The starting design is a 76-residue minibinder directed at a hydrogenase maturation protease from Thermofilum, and modelling finds no settled way for it to sit on that target.

Target sequence: MPRAVIIGLGNRLAGDDAFGVLAAEALRECGAPAETVELEVFEAVELLRGAEKAIVVDVVSTEWGNLGEVVALEVLFENIDAEIFRGLWAHRVTPVQLLATAWGVGAFRGKAWVVGVVSDQLEFLSSVSQRTASSFRKVCEVISGLLPELHVDCSCAEKEFSRKLAQPLL

Starting binder sequence: MAEEARRRILRRVREIAEAEGLPEIREYRFRVDPDSYGLFFTLFSPDGRPARVVQARYTDDGRREEILFVARIRRL

This is the structural model for those sequences.
């Protein structure tokens, strides 16, 4: 059976940048193979190691679409020098950089997608905006379409996501 | 030295962009480790949509420079 992993990428304390983390947590509580990455890139490499399919869930910038839009991006790597990635240090690693790091060190050779919500609302100590939060069901449906073998329970996940949004930040 | 390495990388990225008809390039530079810089480029089609990403690296002393990956982004 092919191994698939869903990675929620973001910062729990930075407005819409919390979306991917909360989405992955909701998916995980409903049985999906979802994990979160906030700060440590090498943690993400180990989560991707040996996976045949990977989806990174995050917010993405307005260069990818209109605010609140859900985008699915297939990432196709064409040229890699595997010796390079000893120490990528960034608090705001993009989904493509995360995948490229795992690819570059030889840990991941599978199919990769980014499922993103277009956002510009990353204010520290703010919660996820309603516009971005309302996109979760569509994000889940896109994930389910890309990874139909997982039989993702989007009804369960949407309820869990709503519960997490209701929790205080601190 | 390091600036010249960056310029050589950018020239190669511009060649990719020209060959594929991607008129706009955005560059982001970041630290990779104590002695290296990373570069992340997004190449845009004429309609303003991102089409390619390129990551590259060069050392502070300019002795090593390389493109690490070129990826096509396909919006589904």
């Amino acid at each position: 059976m092919p191994r698939a992993v869903i990675i929620g990428l973001g910062n729990r304390l930075a407005g819409d940048d919390a979306f991917g983390v909360l989405a992955a947590e909701a998916l995980r509580e409903c049985g999906a193979p979802a994990e979160t990455v906030e700060l440590e890139v090498f943690e993400a490499v180990e989560l991707l190691r040996g996976a045949e399919k990977a989806i990174v869930v995050d917010v993405v910038s307005t260069e990818w679409g209109n605010l609140g839009e859900v985008v699915a991006l297939e990432v196709l790597f064409e040229n890699i020098d595997a010796e390079i990635f000893r120490g990528l240090w960034a608090h705001r690693v993009t989904p493509v950089q995360l995948l490229a790091t795992a690819w570059g060190v030889g840990a991941f050779r599978g199919k990769a997608w980014v499922v993103g919500v277009v956002s510009d609302q990353l204010e520290f100590l703010s919660s996820v905006s309603q516009r971005t939060a309302s996109s979760f069901r569509k994000v889940c449906e896109v994930i389910s379409g890309l990874l139909p073998e997982l039989h993702v329970d989007c009804s369960c996940a949407e309820k869990e996501f709503s519960r997490k949004l209701a929790q205080p930040l601190l | 030295m390091a600036e010249e390495a960056r310029r050589r990388i950018l020239r190669r990225v511009r060649e990719i962009a020209e060959a594929e008809g991607l008129p706009e390039i955005r560059e982001y530079r970041f630290r990779v480790d104590p002695d290296s810089y990373g570069l992340f480029f997004t190449l845009f089609s004429p309609d303003g949509r991102p089409a390619r990403v390129v990551q590259a690296r060069y050392t502070d002393d300019g002795r090593r420079e390389e493109i690490l990956f070129v990826a096509r982004i396909r919006r589904l």

All structures here, and all verdicts on whether a mutation strengthens, weakens or maintains binding, come from computation rather than experiment. Each variant is built on and compared with the template, meaning the best design so far.

## Variant 1: position 32

The first mutation puts leucine in place of Val32, in the binder's first strand. Without a reliable starting pose, the valine has no contacts to describe. The change is predicted to be helpful, and this variant becomes the template. Leu32 rests against the target's Arg86 and Gly87, which a longer side chain may reach more easily.

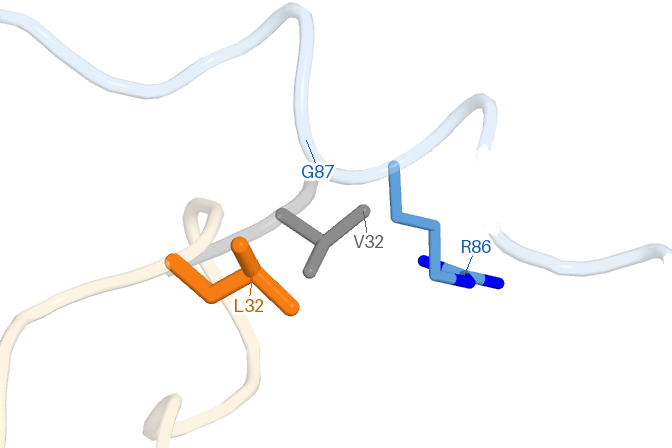
Leucine in place of Val32 near target Arg86 and Gly87, with the old side chain gray, the new one orange and target residues blue. The close-ups each come from a single predicted structure, whose polar contacts are dashed; the text follows the consensus of the predictions, so the two can differ.

## Variant 2: position 76

Arginine goes in place of Leu76, the binder's last residue, which touches target Ala72 and shares a backbone hydrogen bond with it. Affinity is expected to stay about level, so the template stands. Arginine keeps both interactions and reaches target Leu146, while binder Leu32 and Asp33 lose their hold on target Arg86. The backbone probably matters more here than the side chain.

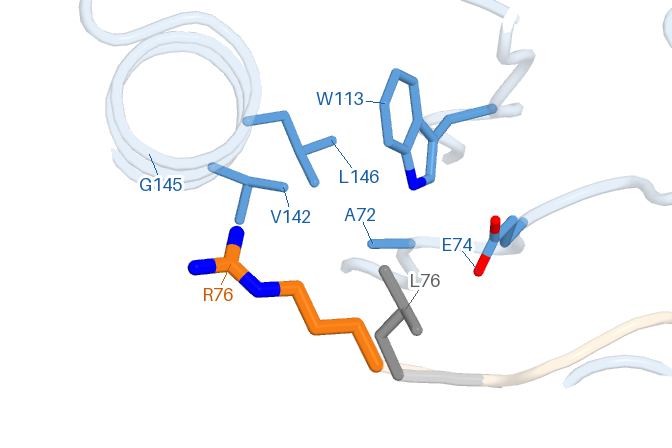
Arginine in place of Leu76, with target Ala72, Trp113 and Leu146.

## Variant 3: position 68

This variant has tyrosine in place of Leu68, a fourth-strand residue that lies against target Glu83 and Ile84 and pairs its backbone with that of target Asp81. The mutation is predicted to be harmful and is dropped. The binder can no longer be placed reliably, perhaps because the ring fits poorly where leucine sat.

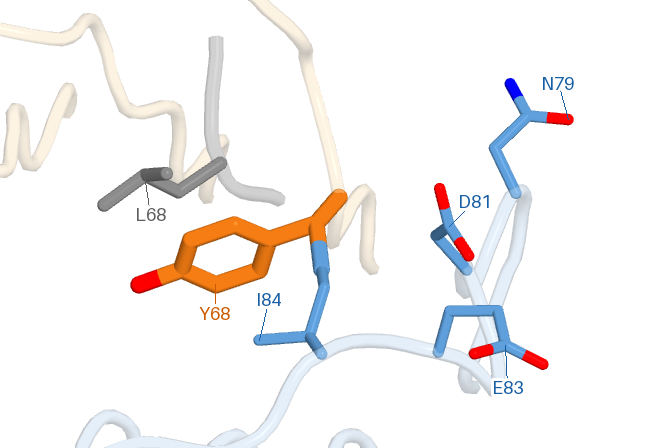
Tyrosine in place of Leu68, with target Asp81, Glu83 and Ile84.

## Variant 4: position 68

Phenylalanine in place of Leu68 brings a ring without a hydroxyl to the same spot beside target Glu83 and Ile84. It is expected to reduce affinity sharply, and leucine stays. Again no dependable pose emerges. Since both aromatics fail, the likely trouble is the bulk or rigidity of the ring.

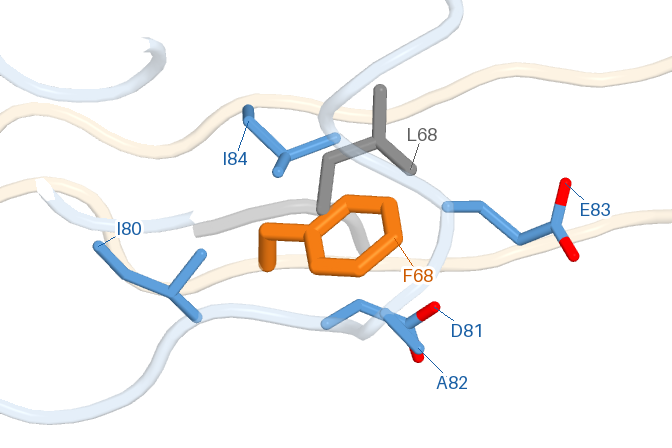
Phenylalanine in place of Leu68, laid onto the earlier design's pose beside target Asp81, Glu83 and Ile84.

## Variant 5: position 75

Next comes phenylalanine in place of Arg75, at the end of the fourth strand. On the target, the arginine hydrogen-bonds to the Trp64 backbone, forms a salt bridge with Glu69 and leans on Val71 and Leu73. The mutation is expected to enhance affinity greatly and joins the template. Phe75 gives up the polar interactions and nestles against target Trp64, Val71 and Leu73. Covering this hydrophobic patch is probably worth more than polar bonds that must compete with water.

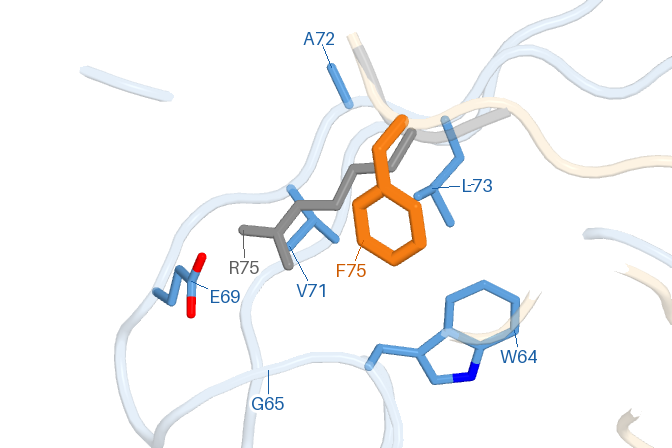
Phenylalanine in place of Arg75, with target Trp64, Glu69, Val71 and Leu73.

## Variant 6: position 74

One residue back, phenylalanine goes in place of Arg74, which meets target Glu74 through packing, a salt bridge and a backbone hydrogen bond. This is predicted to be harmful, so arginine is retained. The backbone bond survives and the ring finds target Leu76, but the salt bridge goes, as do the contacts of binder Phe69 with target Ile84 and binder Arg72 with target Leu76. Neighbouring side chains on a strand point opposite ways, and this side seems to favor charge pairing.

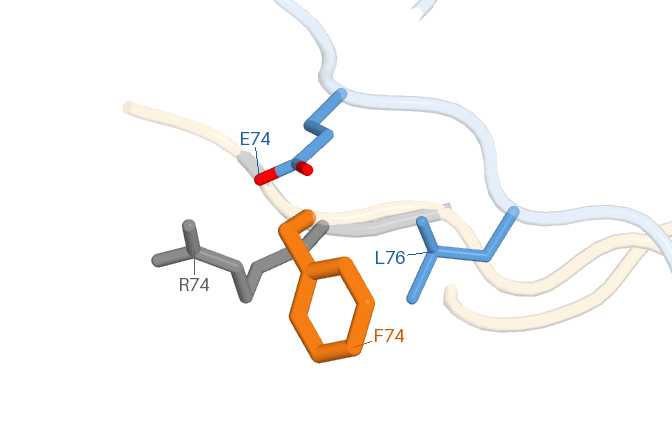
Phenylalanine in place of Arg74, with target Glu74 and Leu76.

## Variant 7: position 75

Here leucine stands in place of Phe75, whose ring contacts target Trp64, Val71 and Leu73. The swap is expected to reduce affinity substantially and is discarded. Leucine still reaches Val71 and Leu73 but misses Trp64, which also loses its contact with binder Val53. Apparently the side chain must be large enough to span the patch, as well as hydrophobic.

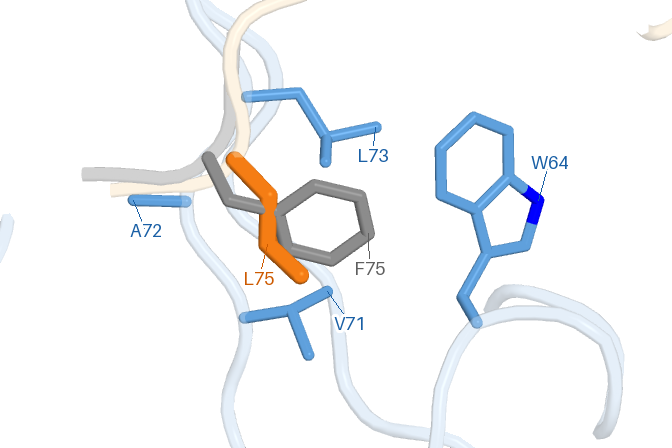
Leucine in place of Phe75, with target Trp64, Val71 and Leu73.

## Variant 8: position 66

Leucine in place of Glu66 removes a fourth-strand negative charge that sits close to another, the target's Asp81. The mutation is predicted to be harmful, leaving the template unchanged. Leu66 lies against target Asp81 and Glu83. Any relief from repulsion may be outweighed by shielding these carboxylates from water without offering them a polar partner.

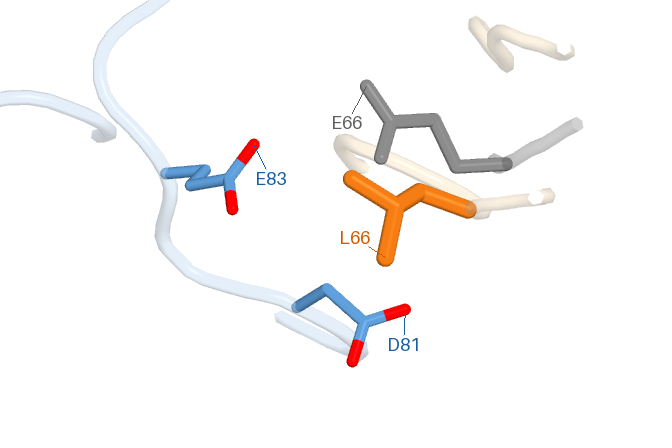
Leucine in place of Glu66, with target Asp81 and Glu83.

## Variant 9: position 32

This variant carries glutamate in place of Leu32, which in the current template touches target Gly87. The change is predicted to be harmless but brings no clear gain, and leucine remains. Glutamate also touches Gly87, although binder Thr42 loses its hydrogen bond to target Glu63. That such different residues fare alike suggests reach counts for more than hydrophobicity here.

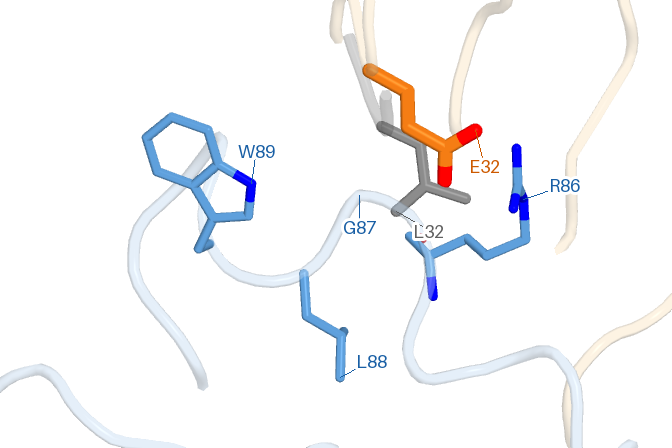
Glutamate in place of Leu32, with target Arg86, Gly87 and Trp89.

## Variant 10: position 75

Tyrosine in place of Phe75 adds a hydroxyl to the ring lying on target Trp64, Val71 and Leu73. It is predicted to be very harmful and is not kept. Tyrosine holds on to Trp64 and Leu73 but loses Val71, and the hydrogen bond from binder Thr42 to target Glu63 disappears. The hydroxyl may be hard to accommodate on this nonpolar surface, shifting the ring.

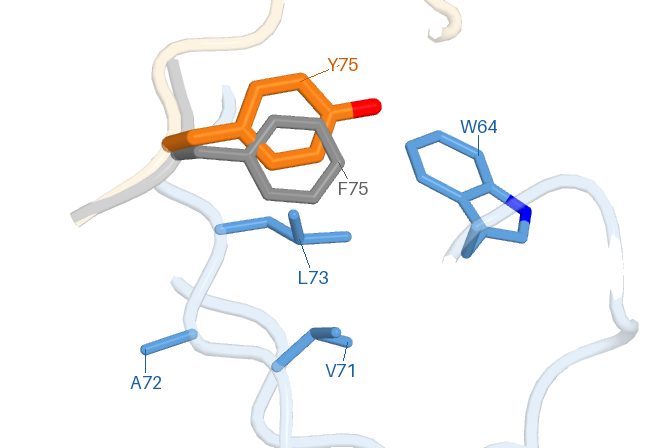
Tyrosine in place of Phe75, with target Trp64, Val71 and Leu73.

## Variant 11: position 71

Midway along the fourth strand, aspartate goes in place of Ala71, which sits against target Phe77. This is expected to reduce affinity severely, so alanine stays. The variant has no trustworthy pose from which to read contacts. Plausibly, a snug hydrophobic site offers neither room nor solvation for a carboxylate.

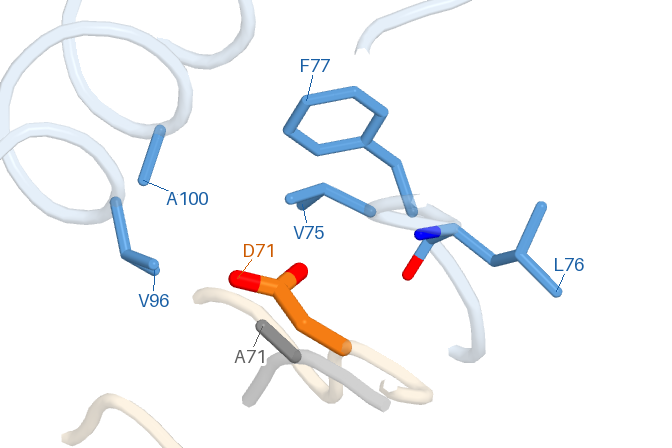
Aspartate in place of Ala71, with target Val75, Phe77, Val96 and Ala100.

## Variant 12: position 69

The mutation here is lysine in place of Phe69, whose ring is surrounded by target Phe77, Ile80, Ile84, Val96, Gln97 and Ala100. It is predicted to be highly harmful and is set aside. The binder again lacks a well-defined position. A flexible, charged chain probably cannot fill this largely nonpolar pocket as a ring does, and burying its charge would be costly.

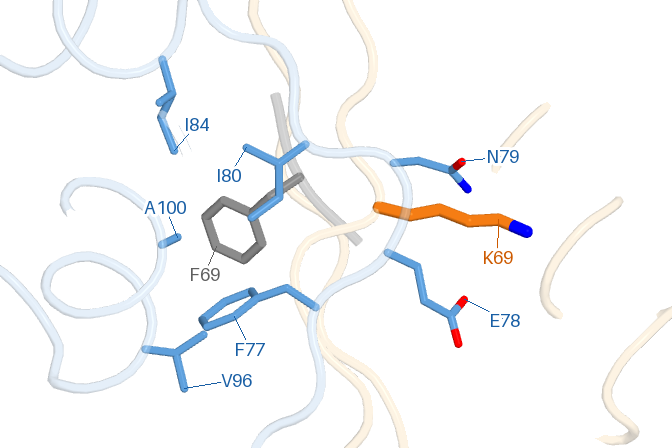
Lysine in place of Phe69, laid onto the earlier design's pose among target Phe77, Ile80, Ile84, Val96 and Ala100.

## Variant 13: position 66

Arginine in place of Glu66 reverses the negative charge next to target Asp81. The mutation is expected to enhance affinity, and the variant becomes the template. Arg66 lies along target Asp81 and Glu83 and forms salt bridges with both, while binder Gln55 gains a hydrogen bond to the backbone of target Gly87. Leucine touched the same acidic pair and did worse than glutamate, so complementary charge is the likely source of the gain.

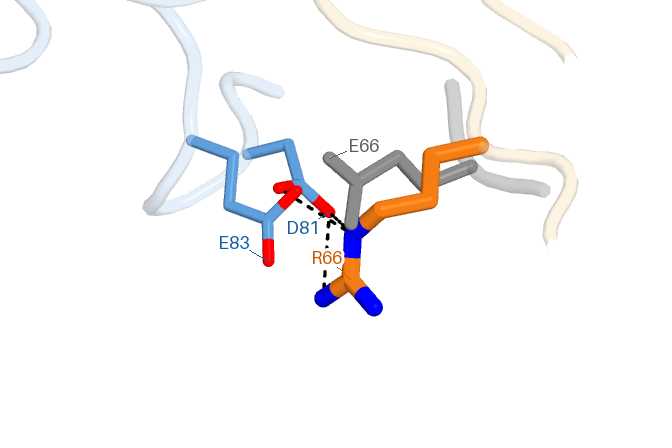
Arginine in place of Glu66, with target Asp81 and Glu83.

## Variant 14: position 55

In the third strand, phenylalanine goes in place of Gln55, which hydrogen-bonds to the target's Gln97 and Gly87 backbone. The change is predicted to be harmful, and glutamine is kept. The ring contacts target Ile84, binder Arg57 gains a salt bridge with target Glu83, and binder Leu68 settles against target Asp81. These additions seemingly fail to repay the loss of glutamine's hydrogen bonds.

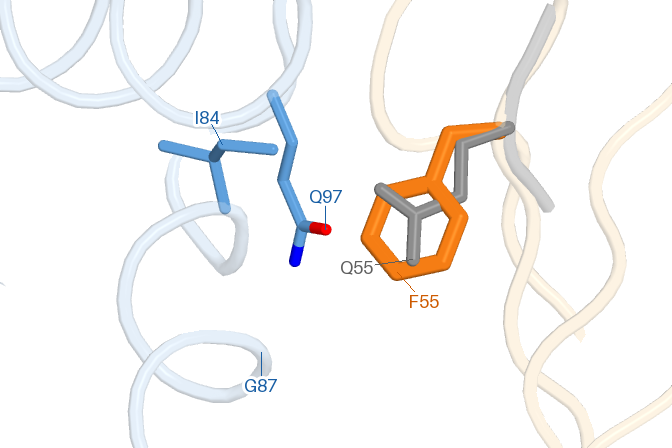
Phenylalanine in place of Gln55, with target Ile84, Gly87 and Gln97.

## Variant 15: position 74

Phenylalanine in place of Arg74 returns, now on the template containing Arg66. Arg74 has both a salt bridge and a backbone hydrogen bond with target Glu74. This time the mutation is expected to reduce affinity greatly, and it is again dropped. Phenylalanine touches Glu74 but makes neither bond. Binder Leu32, Pro50 and Arg72 also lose their packing against target Gly87, Glu63 and Leu76, respectively, suggesting that the charge pair helps seat the wider interface.

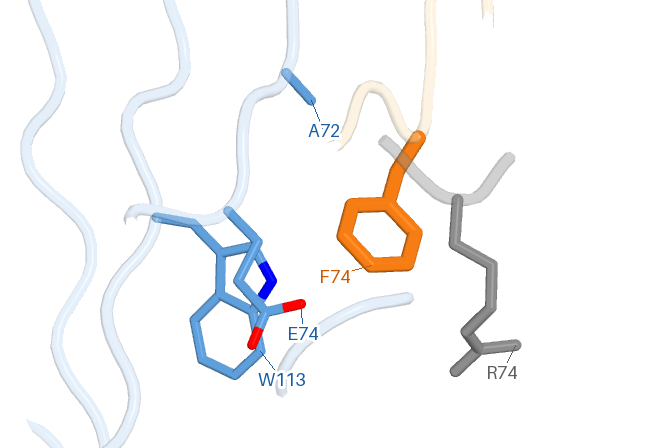
Phenylalanine in place of Arg74, with the old binder laid onto the new pose near target Ala72, Glu74 and Trp113.

## Variant 16: position 75

Arginine in place of Phe75 restores the starting residue where the ring meets target Trp64, Val71 and Leu73. The reversal is predicted to be strongly harmful, so phenylalanine stays. Arginine recovers its bonds to target Glu69 and the Trp64 backbone and still touches Val71 and Leu73. However, it does not pack against Trp64, and binder Pro50 parts from target Glu63. This supports the idea that covering the whole patch matters most.

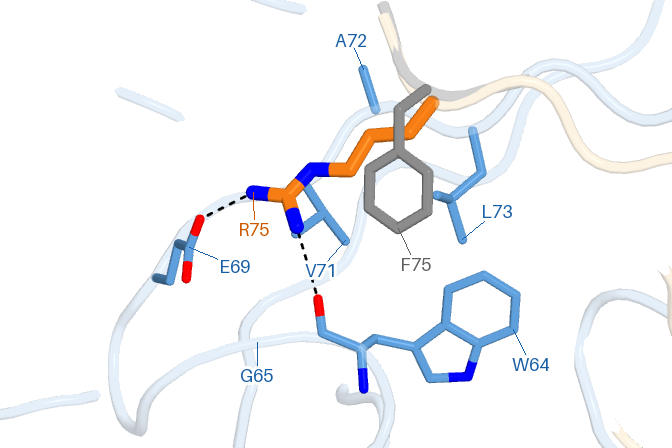
Arginine in place of Phe75, with target Trp64, Glu69, Val71 and Leu73.

## Variant 17: position 73

Valine in place of Ile73 shortens a fourth-strand side chain that contacts target Trp64, Leu73 and Val75. The mutation is predicted to be harmless, though without advantage, and the template is unchanged. Valine keeps only the Trp64 contact, and binder Glu20 comes near the like-charged target Glu78. The contacts do not explain why this costs so little.

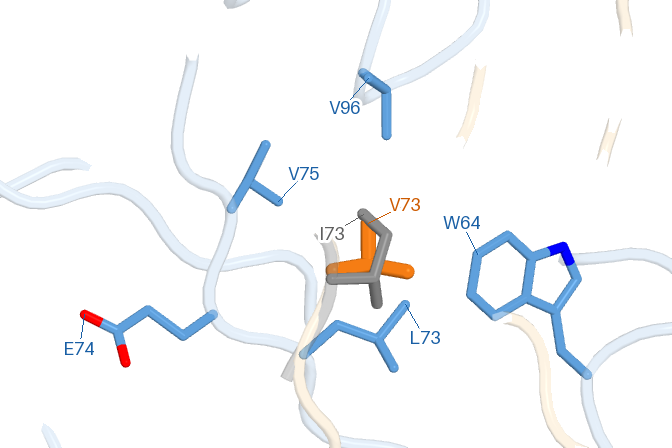
Valine in place of Ile73, with target Trp64, Leu73 and Val75.

## The resulting design and what the target asks of it

The best design overall is variant 13, with leucine in place of Val32, arginine in place of Glu66 and phenylalanine in place of Arg75. It is predicted to bind far better than the starting design, and its interface is modelled with confidence.

Final binder sequence: MAEEARRRILRRVREIAEAEGLPEIREYRFRLDPDSYGLFFTLFSPDGRPARVVQARYTDDGRRERILFVARIRFL

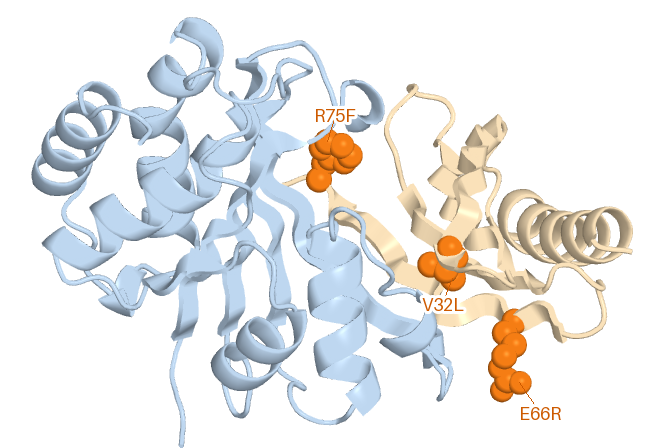
The whole final complex, with the target pale blue, the binder pale orange and the side chains that differ from the start as orange spheres.

The predictions favor a binder that lays a strand alongside the target's stretch from Ala72 to Asp81, with backbone hydrogen bonds from binder positions 68, 70, 72, 74 and 76. Hydrophobic side chains in between appear to anchor it. Phe69 fills the pocket around target Ile80, Ile84 and Val96, the small Ala71 fits against target Phe77, and Phe75 spans target Trp64, Val71 and Leu73.

Around this core, the predictions favor matched polar groups: arginine at 66 for target Asp81 and Glu83, arginine at 74 for target Glu74, and glutamine at 55 for target Gly87 and Gln97. There is more latitude at binder position 32 (leucine or glutamate, though valine fares worse), 73 (isoleucine or valine) and 76 (leucine or arginine).

On the same computed evidence, a binder should avoid aromatic rings at 68, charged residues such as lysine at 69 or aspartate at 71, and hydrophobic replacements at 55, 66 and 74. At 75, leucine, tyrosine and arginine are all expected to fall well short of phenylalanine.